# Shaping a minibinder against a FAS1-like dehydratase domain

A phenylalanine on one of the target's strands met the binder in two ways: its backbone paired with a binder strand, while its ring lay against a binder helix. The target was a FAS1-like dehydratase domain-containing protein from Pseudomonadota, and its partner a 66-residue minibinder. All structures and outcomes here came from computational predictions scored at the interface, and none was measured.

Target sequence: MIDRALIGTTVASGAVHVERGRLRLFAKAVGLRDPACFDLDAARAAGYPDLLVPPTYAFTLESDLPGRRAIAEVLGVPPARMLHGEQSFEWLGDAFAGQTLHVSARITGIESKKGGLLEAVERRTTVTHADGRPVANLVSVLVVRHG

Starting binder: MTVRVIVETPDMRVEVIVTEKDGKLTYFLKGKFNEKAQKNFEKAILQMFRIYDEETERLKKLLRAQ

A model of the two together, with the target as the first chain:
Amino acid sequence: MIDRALIGTTVASGAVHVERGRLRLFAKAVGLRDPACFDLDAARAAGYPDLLVPPTYAFTLESDLPGRRAIAEVLGVPPARMLHGEQSFEWLGDAFAGQTLHVSARITGIESKKGGLLEAVERRTTVTHADGRPVANLVSVLVVRHG
Amino acid sequence: MTVRVIVETPDMRVEVIVTEKDGKLTYFLKGKFNEKAQKNFEKAILQMFRIYDEETERLKKLLRAQ
Repeated sequence: MIDRALIGTTVASGAVHVERGRLRLFAKAVGLRDPACFDLDAARAAGYPDLLVPPTYAFTLESDLPGRRAIAEVLGVPPARMLHGEQSFEWLGDAFAGQTLHVSARITGIESKKGGLLEAVERRTTVTHADGRPVANLVSVLVVRHG
Repeated sequence: MTVRVIVETPDMRVEVIVTEKDGKLTYFLKGKFNEKAQKNFEKAILQMFRIYDEETERLKKLLRAQ
């Protein structure tokens, strides 16, 4: 049974610089259709200062944080028993290449299910501009199997 | 105006919620992954992102066509 005292624990925190090359690779991997995310001329024609960060790019920011702790290590569970059950994104403001985004991820909930055979772990990630203006909130629900 | 699009695949159920108010679009995306998705989760999550991008672009075109 996962220690409930872990609720509130920061598992990753730091700043990520948004690079054009990383955005273009992401756009290619996903097959994004909005050229503002990968074509600088298109971004500027749309009135953006640089390549537009697509909302789902925020998913990659958590894994790029220096000093990131593996969530399974923080929870004290084998990684093989963890599944990614849900992922959500809430978009609050635009971001662009050349900006530095502050990213903080923490455990916000641990709930037993199926008589303790499963535990659902909620991880929330906030993404803000360096000045604190909000960009996105992400929620991951990870499922830990104990049986 | 709020539009909710649900797309189901063998691996996941994806909800895209787009709200338009005063010419501004806001977006919420949620994916719920089943056990099949876990066999290759990187592929499943990219598919979720493609569904999101495709549905939001389709809605933008509809709004511009008025």

The binder's third strand formed backbone hydrogen bonds with target Gly85, Gln87, Phe89 and Trp91. Its second helix set Phe49 among target Phe26, Val30, Thr56, Phe59 and Phe89, then passed a target loop bearing Arg33 and Asp34. Each design made one swap in the parent sequence, meaning the best sequence up to that point.

## F28Q

Glutamine in place of Phe28, on the binder's third strand, scored below the parent sequence. The ring had rested across target Ser88 and Glu90, whereas glutamine reached only Glu90, and binder Ile45 also lost touch with target Gln87. The reduced packing may have contributed, though this did not establish a need for a ring.

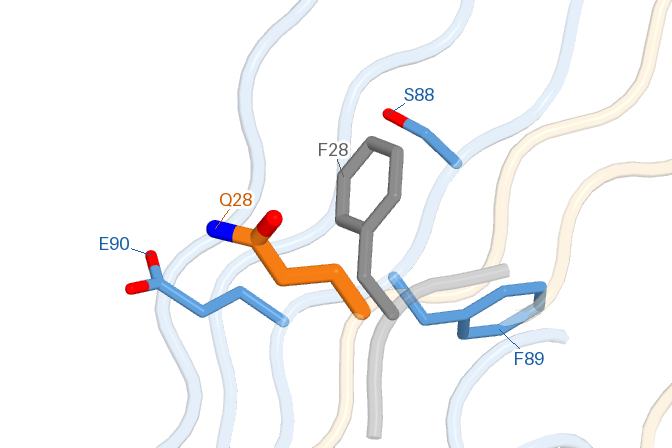
F28Q, with the old side chain in gray, the new one in orange, and target Ser88, Phe89 and Glu90 in blue. Only one of the repeated predictions is pictured each time, with dashes for its possible hydrogen bonds; some don't hold up in repeat predictions, and the text doesn't count them.

## D53W

Swapping Asp53 of the binder's second helix for tryptophan scored far below the parent sequence. Aspartate had nestled against target Leu32 and hydrogen-bonded to the backbone of Arg33. The variant could not be placed reliably. A bulky indole probably fitted poorly beside this loop, and it could not accept hydrogen bonds as a carboxylate does.

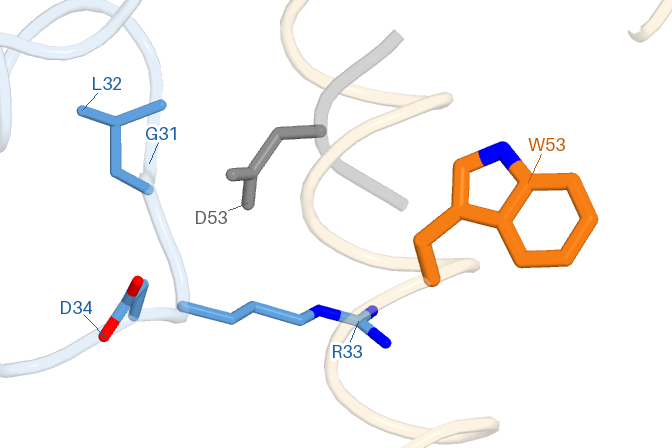
D53W laid onto the parent's pose, beside target Gly31, Leu32, Arg33 and Asp34.

## E54L

With leucine replacing the neighbouring binder residue, Glu54, the design scored far below the parent sequence. Glutamate had lain against target Arg33 and formed a salt bridge with it. Leucine offered no charge to pair with the arginine, which may explain why no dependable binding arrangement emerged.

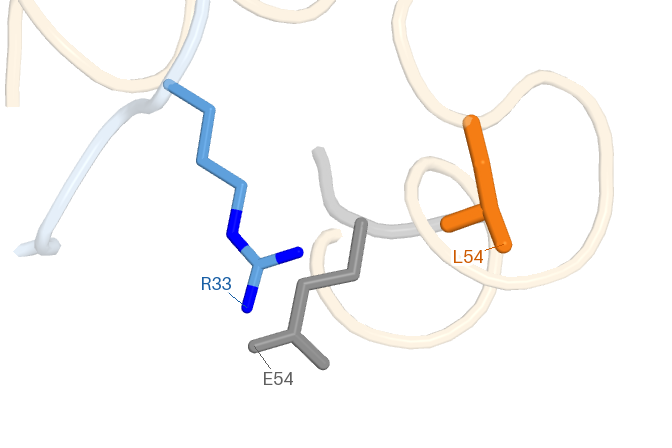
E54L laid onto the parent's pose, beside target Arg33.

## L25I

Isoleucine for Leu25, early in the binder's third strand, scored far below the parent sequence. Leucine had made no consistent target contact. Isoleucine just grazed target Gln87 and Phe89, while the binder shifted and its Ile45 came away from Gln87. Isoleucine branches closer to the backbone, so it may have disturbed how strand and helix sat together.

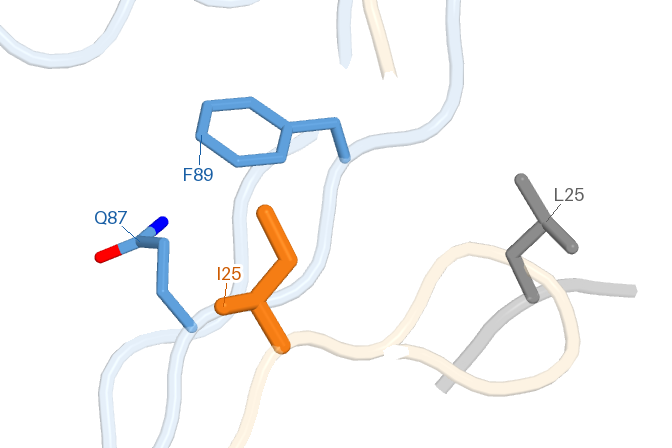
L25I near target Gln87 and Phe89, with the old binder laid onto the new pose.

## V3A

Trimming Val3 to alanine in the binder's first strand scored above the parent sequence, and the swap was carried forward. Neither side chain engaged the target consistently, so the contacts did not explain the gain. An adjustment within the binder's own fold was one possibility.

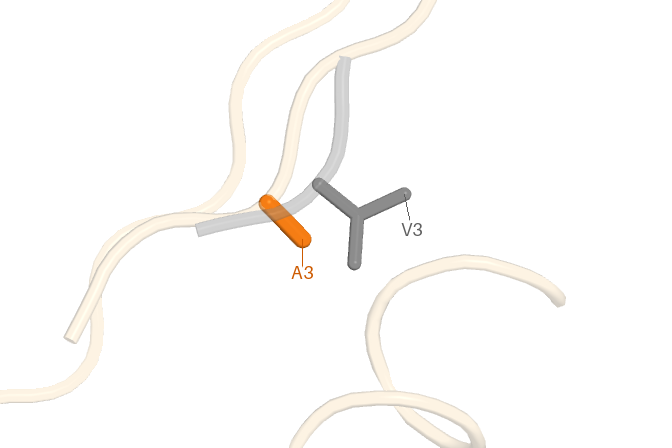
V3A, with no target residue near enough to be drawn.

## Y52M

The design with methionine replacing Tyr52, in the binder's second helix, scored above the parent sequence. Tyrosine had leaned on target Pro55 and Thr56; methionine kept Thr56 and reached Phe89. Binder Leu29 picked up target Pro55, while binder Phe33 and Met48 lost their packing with target Glu86 and Phe89, respectively. A flexible, nonpolar chain plausibly fitted beside the Phe89 ring better than a rigid phenol. The parent sequence became V3A+Y52M.

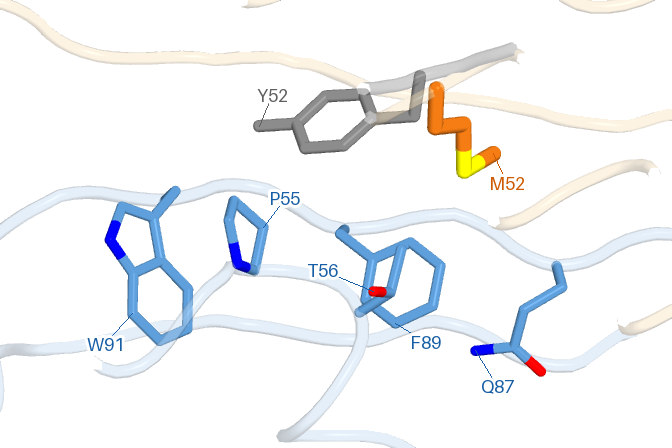
Y52M among target Pro55, Thr56, Gln87, Phe89 and Trp91.

## M52Q

Changing the binder's new Met52 to glutamine scored far below the parent sequence. Methionine had touched target Thr56 and Phe89, but the variant had no trustworthy placement. Since the two side chains are similar in length, polarity was the likely problem: an amide is costly to bury against an aromatic ring, where both methionine and tyrosine offer more nonpolar surface.

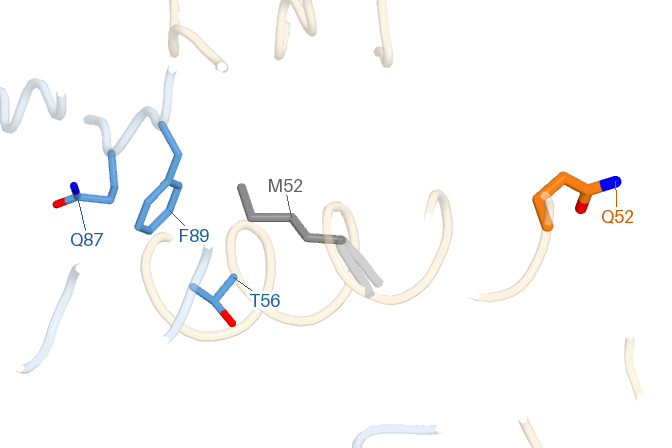
M52Q laid onto the parent's pose, with target Thr56, Gln87 and Phe89.

## E35N

Asparagine at Glu35, in the binder's first helix, scored far below the parent sequence. Glutamate had formed a salt bridge with target Arg145, and after the swap the binder's position became uncertain. A shorter, neutral side chain presumably could not replace that charge pairing.

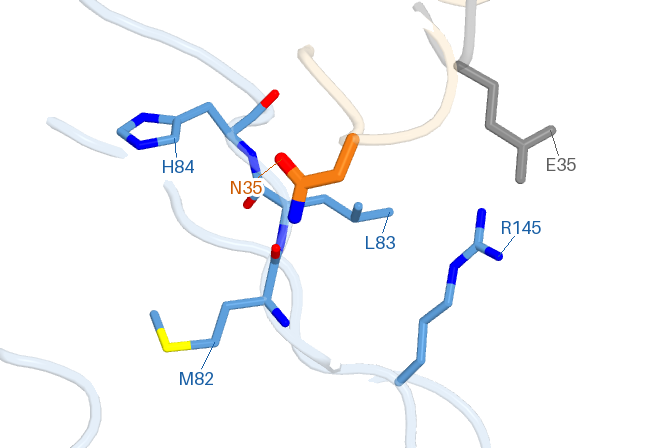
E35N laid onto the parent's pose, near target Met82, Leu83, His84 and Arg145.

## D53R

When binder Asp53 became arginine, the design scored far below the parent sequence. Arginine still touched target Leu32 and added Gly31, with the backbone hydrogen bond moving from target Arg33 to Gly31. However, its positive charge now sat close to that of Arg33, and binder Leu29 lost target Pro55. Taken with the tryptophan result, this suggested that the loop suited a small, acidic partner.

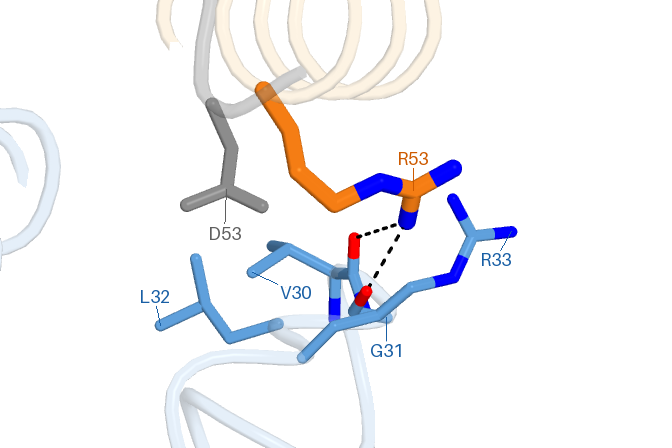
D53R beside target Val30, Gly31, Leu32 and Arg33.

## F41A

Cutting Phe41 of the binder's second helix back to alanine scored about level with the parent sequence and was not kept. The ring's contact with target His84 disappeared, but binder Ile45 took it up, and binder Asp53 gained hydrogen bonds to target Thr56. Meanwhile binder Met48 left target Gln87, and binder Arg50 lost its bonds to the target backbone at Ala29 and Val30. Gains and losses apparently cancelled.

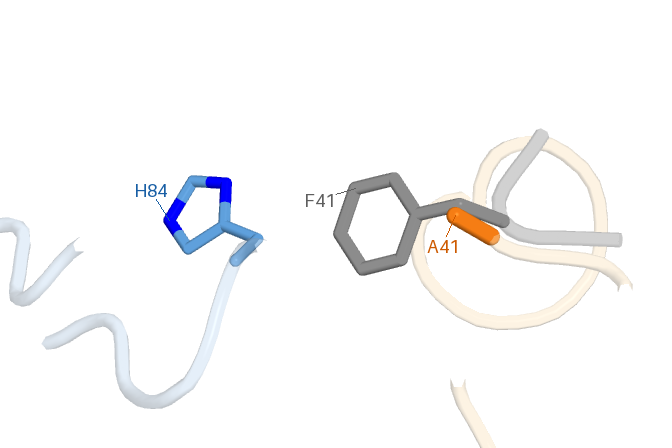
F41A beside target His84.

## Q38A

Alanine in place of Gln38, in the binder's first helix, scored far below the parent sequence. Glutamine had lain against target Leu83 and His84, and the variant found no convincing docking position. A methyl group was probably too short to support this end of the paired strands.

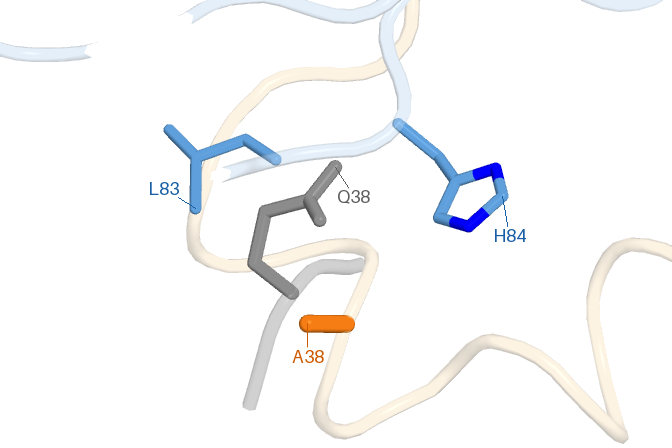
Q38A laid onto the parent's pose, with target Leu83 and His84.

## F33E

Replacing Phe33 with glutamate, late in the binder's third strand, gave a design that scored far below the parent sequence. Phenylalanine had covered target His84 and Gly85 while its backbone bonded to Gly85. The modelled complex was too uncertain to assign new contacts. Glycine leaves room for a ring from the adjacent strand, and a charged carboxylate likely made a poor substitute there.

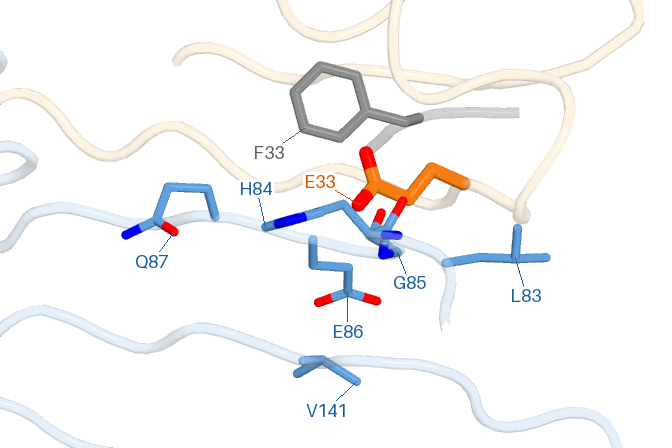
F33E laid onto the parent's pose, near target Leu83, His84, Gly85, Glu86, Gln87 and Val141.

## L29V

Shortening Leu29 to valine, midway along the same binder strand, scored below the parent sequence. The backbone bond to target Phe89 survived, but the side chain exchanged target Pro55 and Phe89 for Trp91. Binder Asp53 also lost its bond to the backbone of target Arg33. Valine generally suits strands, yet leucine's longer reach seemed to matter more here.

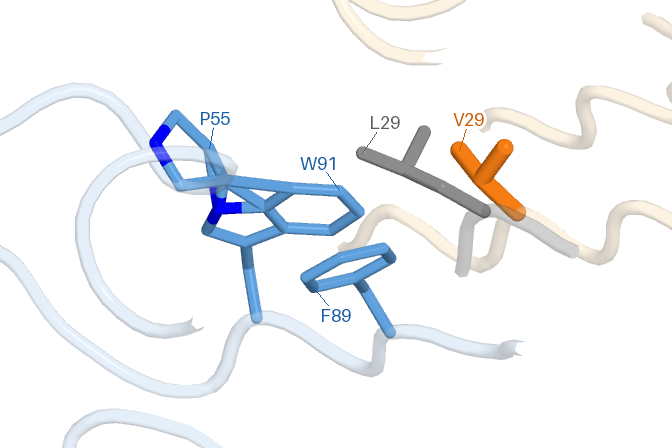
L29V with target Pro55, Phe89 and Trp91.

## F28R

Arginine at binder Phe28 scored roughly even with the parent sequence, which stayed as it was. Packing against target Ser88 and Glu90 gave way to a faint touch on Phe89. Binder Met48 lost target Gln87, and binder Arg50 lost its bond to the backbone of target Ala29. The ring thus appeared replaceable. The contacts did not explain why arginine was tolerated when glutamine, tried in an earlier parent, was not.

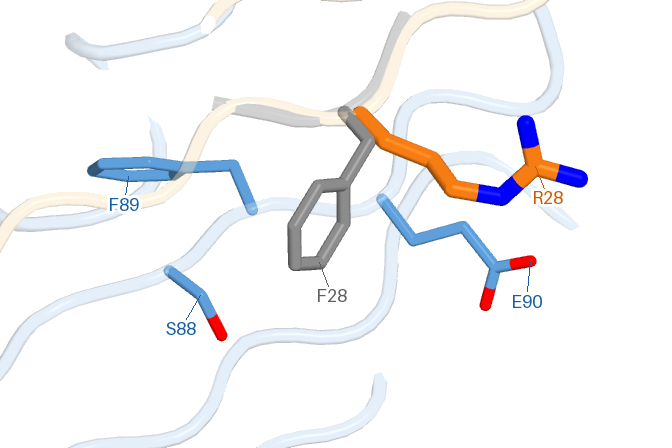
F28R beside target Ser88, Phe89 and Glu90.

## F41H

A histidine at binder Phe41 scored about the same as the parent sequence and was not adopted. It touched target Leu83 instead of His84, which binder Ile45 again took up, this time leaving target Phe59. Binder Asp53 gained a bond to the backbone of target Thr56, binder Arg50 traded its bond to target Ala29 for contact with Gly31, and binder Met48 left target Gln87. As with alanine, the helix seemed able to compensate.

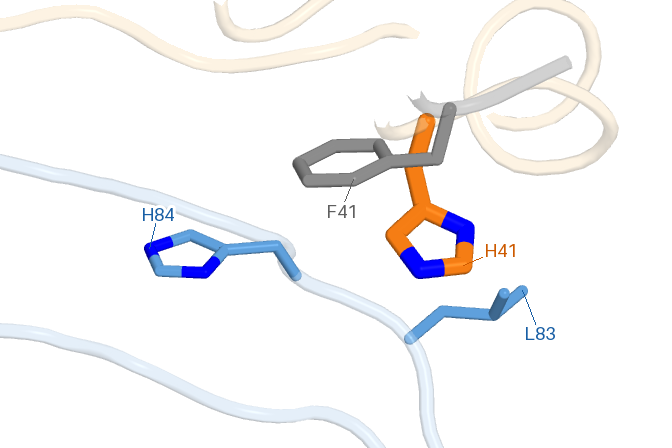
F41H beside target Leu83 and His84.

## G31A

Alanine for Gly31, in the binder's third strand, scored above the parent sequence and was kept. The backbone bond to target Gln87 remained, and the methyl added no target contact. Elsewhere, binder Phe33, Met48 and Asp53 gained packing with target Glu86, Phe89 and Pro54, respectively. Binder Phe49 left target Phe89, and binder Arg50 lost its bonds to the backbone of target Ala29 and Val30. Alanine restricts the backbone more than glycine and may have steadied the pairing strand.

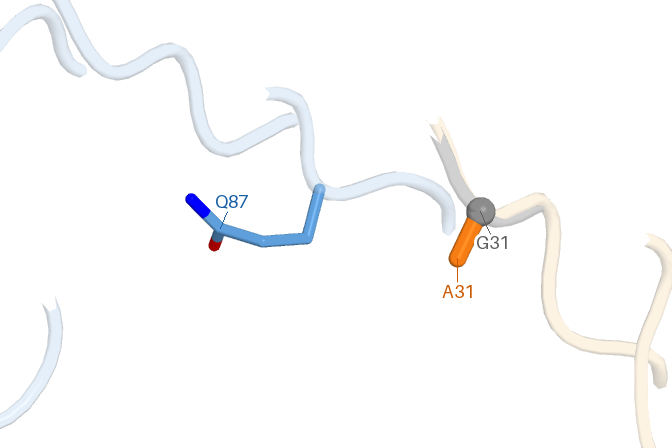
G31A opposite target Gln87.

## V3A+Y52M+G31A

The best design overall combined these three swaps and scored far above the starting binder, with a confidently predicted interface.

Final binder: MTARVIVETPDMRVEVIVTEKDGKLTYFLKAKFNEKAQKNFEKAILQMFRIMDEETERLKKLLRAQ

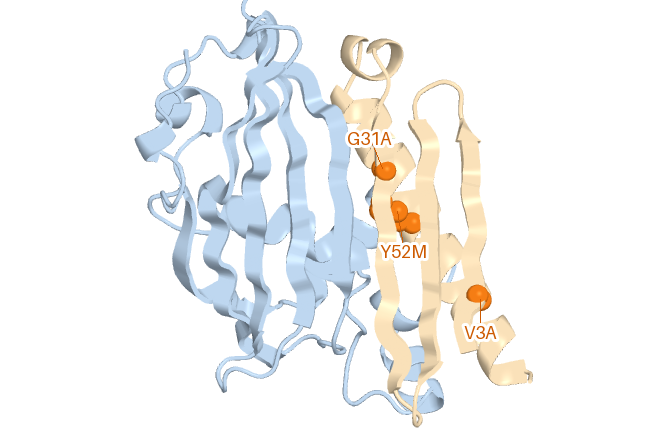
The whole final complex, with the target in pale blue, the binder in pale orange and the side chains of V3A+Y52M+G31A as orange spheres.

The predictions favored a binder strand paired with the target from Gly85 to Trp91, through the backbones of binder Tyr27, Leu29, Ala31 and Phe33. Along it, they preferred leucine's reach at 29, alanine over glycine at 31, and a ring over an acid at 33, with binder Gln38 lying against target Leu83 and His84 nearby.

On the binder's second helix, they favored flexible, nonpolar Met52 against target Thr56 and Phe89, and small, acidic Asp53 beside target Leu32 and Thr56. Binder Ile45, Met48 and Phe49 completed the hydrophobic face, though they were never varied. Keeping binder Glu35 and Glu54 was also favored, even though their salt bridges to target arginines were absent from the final model.

Binder positions 41 and, less consistently, 28 tolerated change. For predicted binding, the things to avoid were an amide at 52, bulk or positive charge at 53, truncation at 38 and loss of either glutamate. Positions without steady target contact also deserved care, since the predictions preferred alanine to valine at 3 and, strongly, leucine to isoleucine at 25.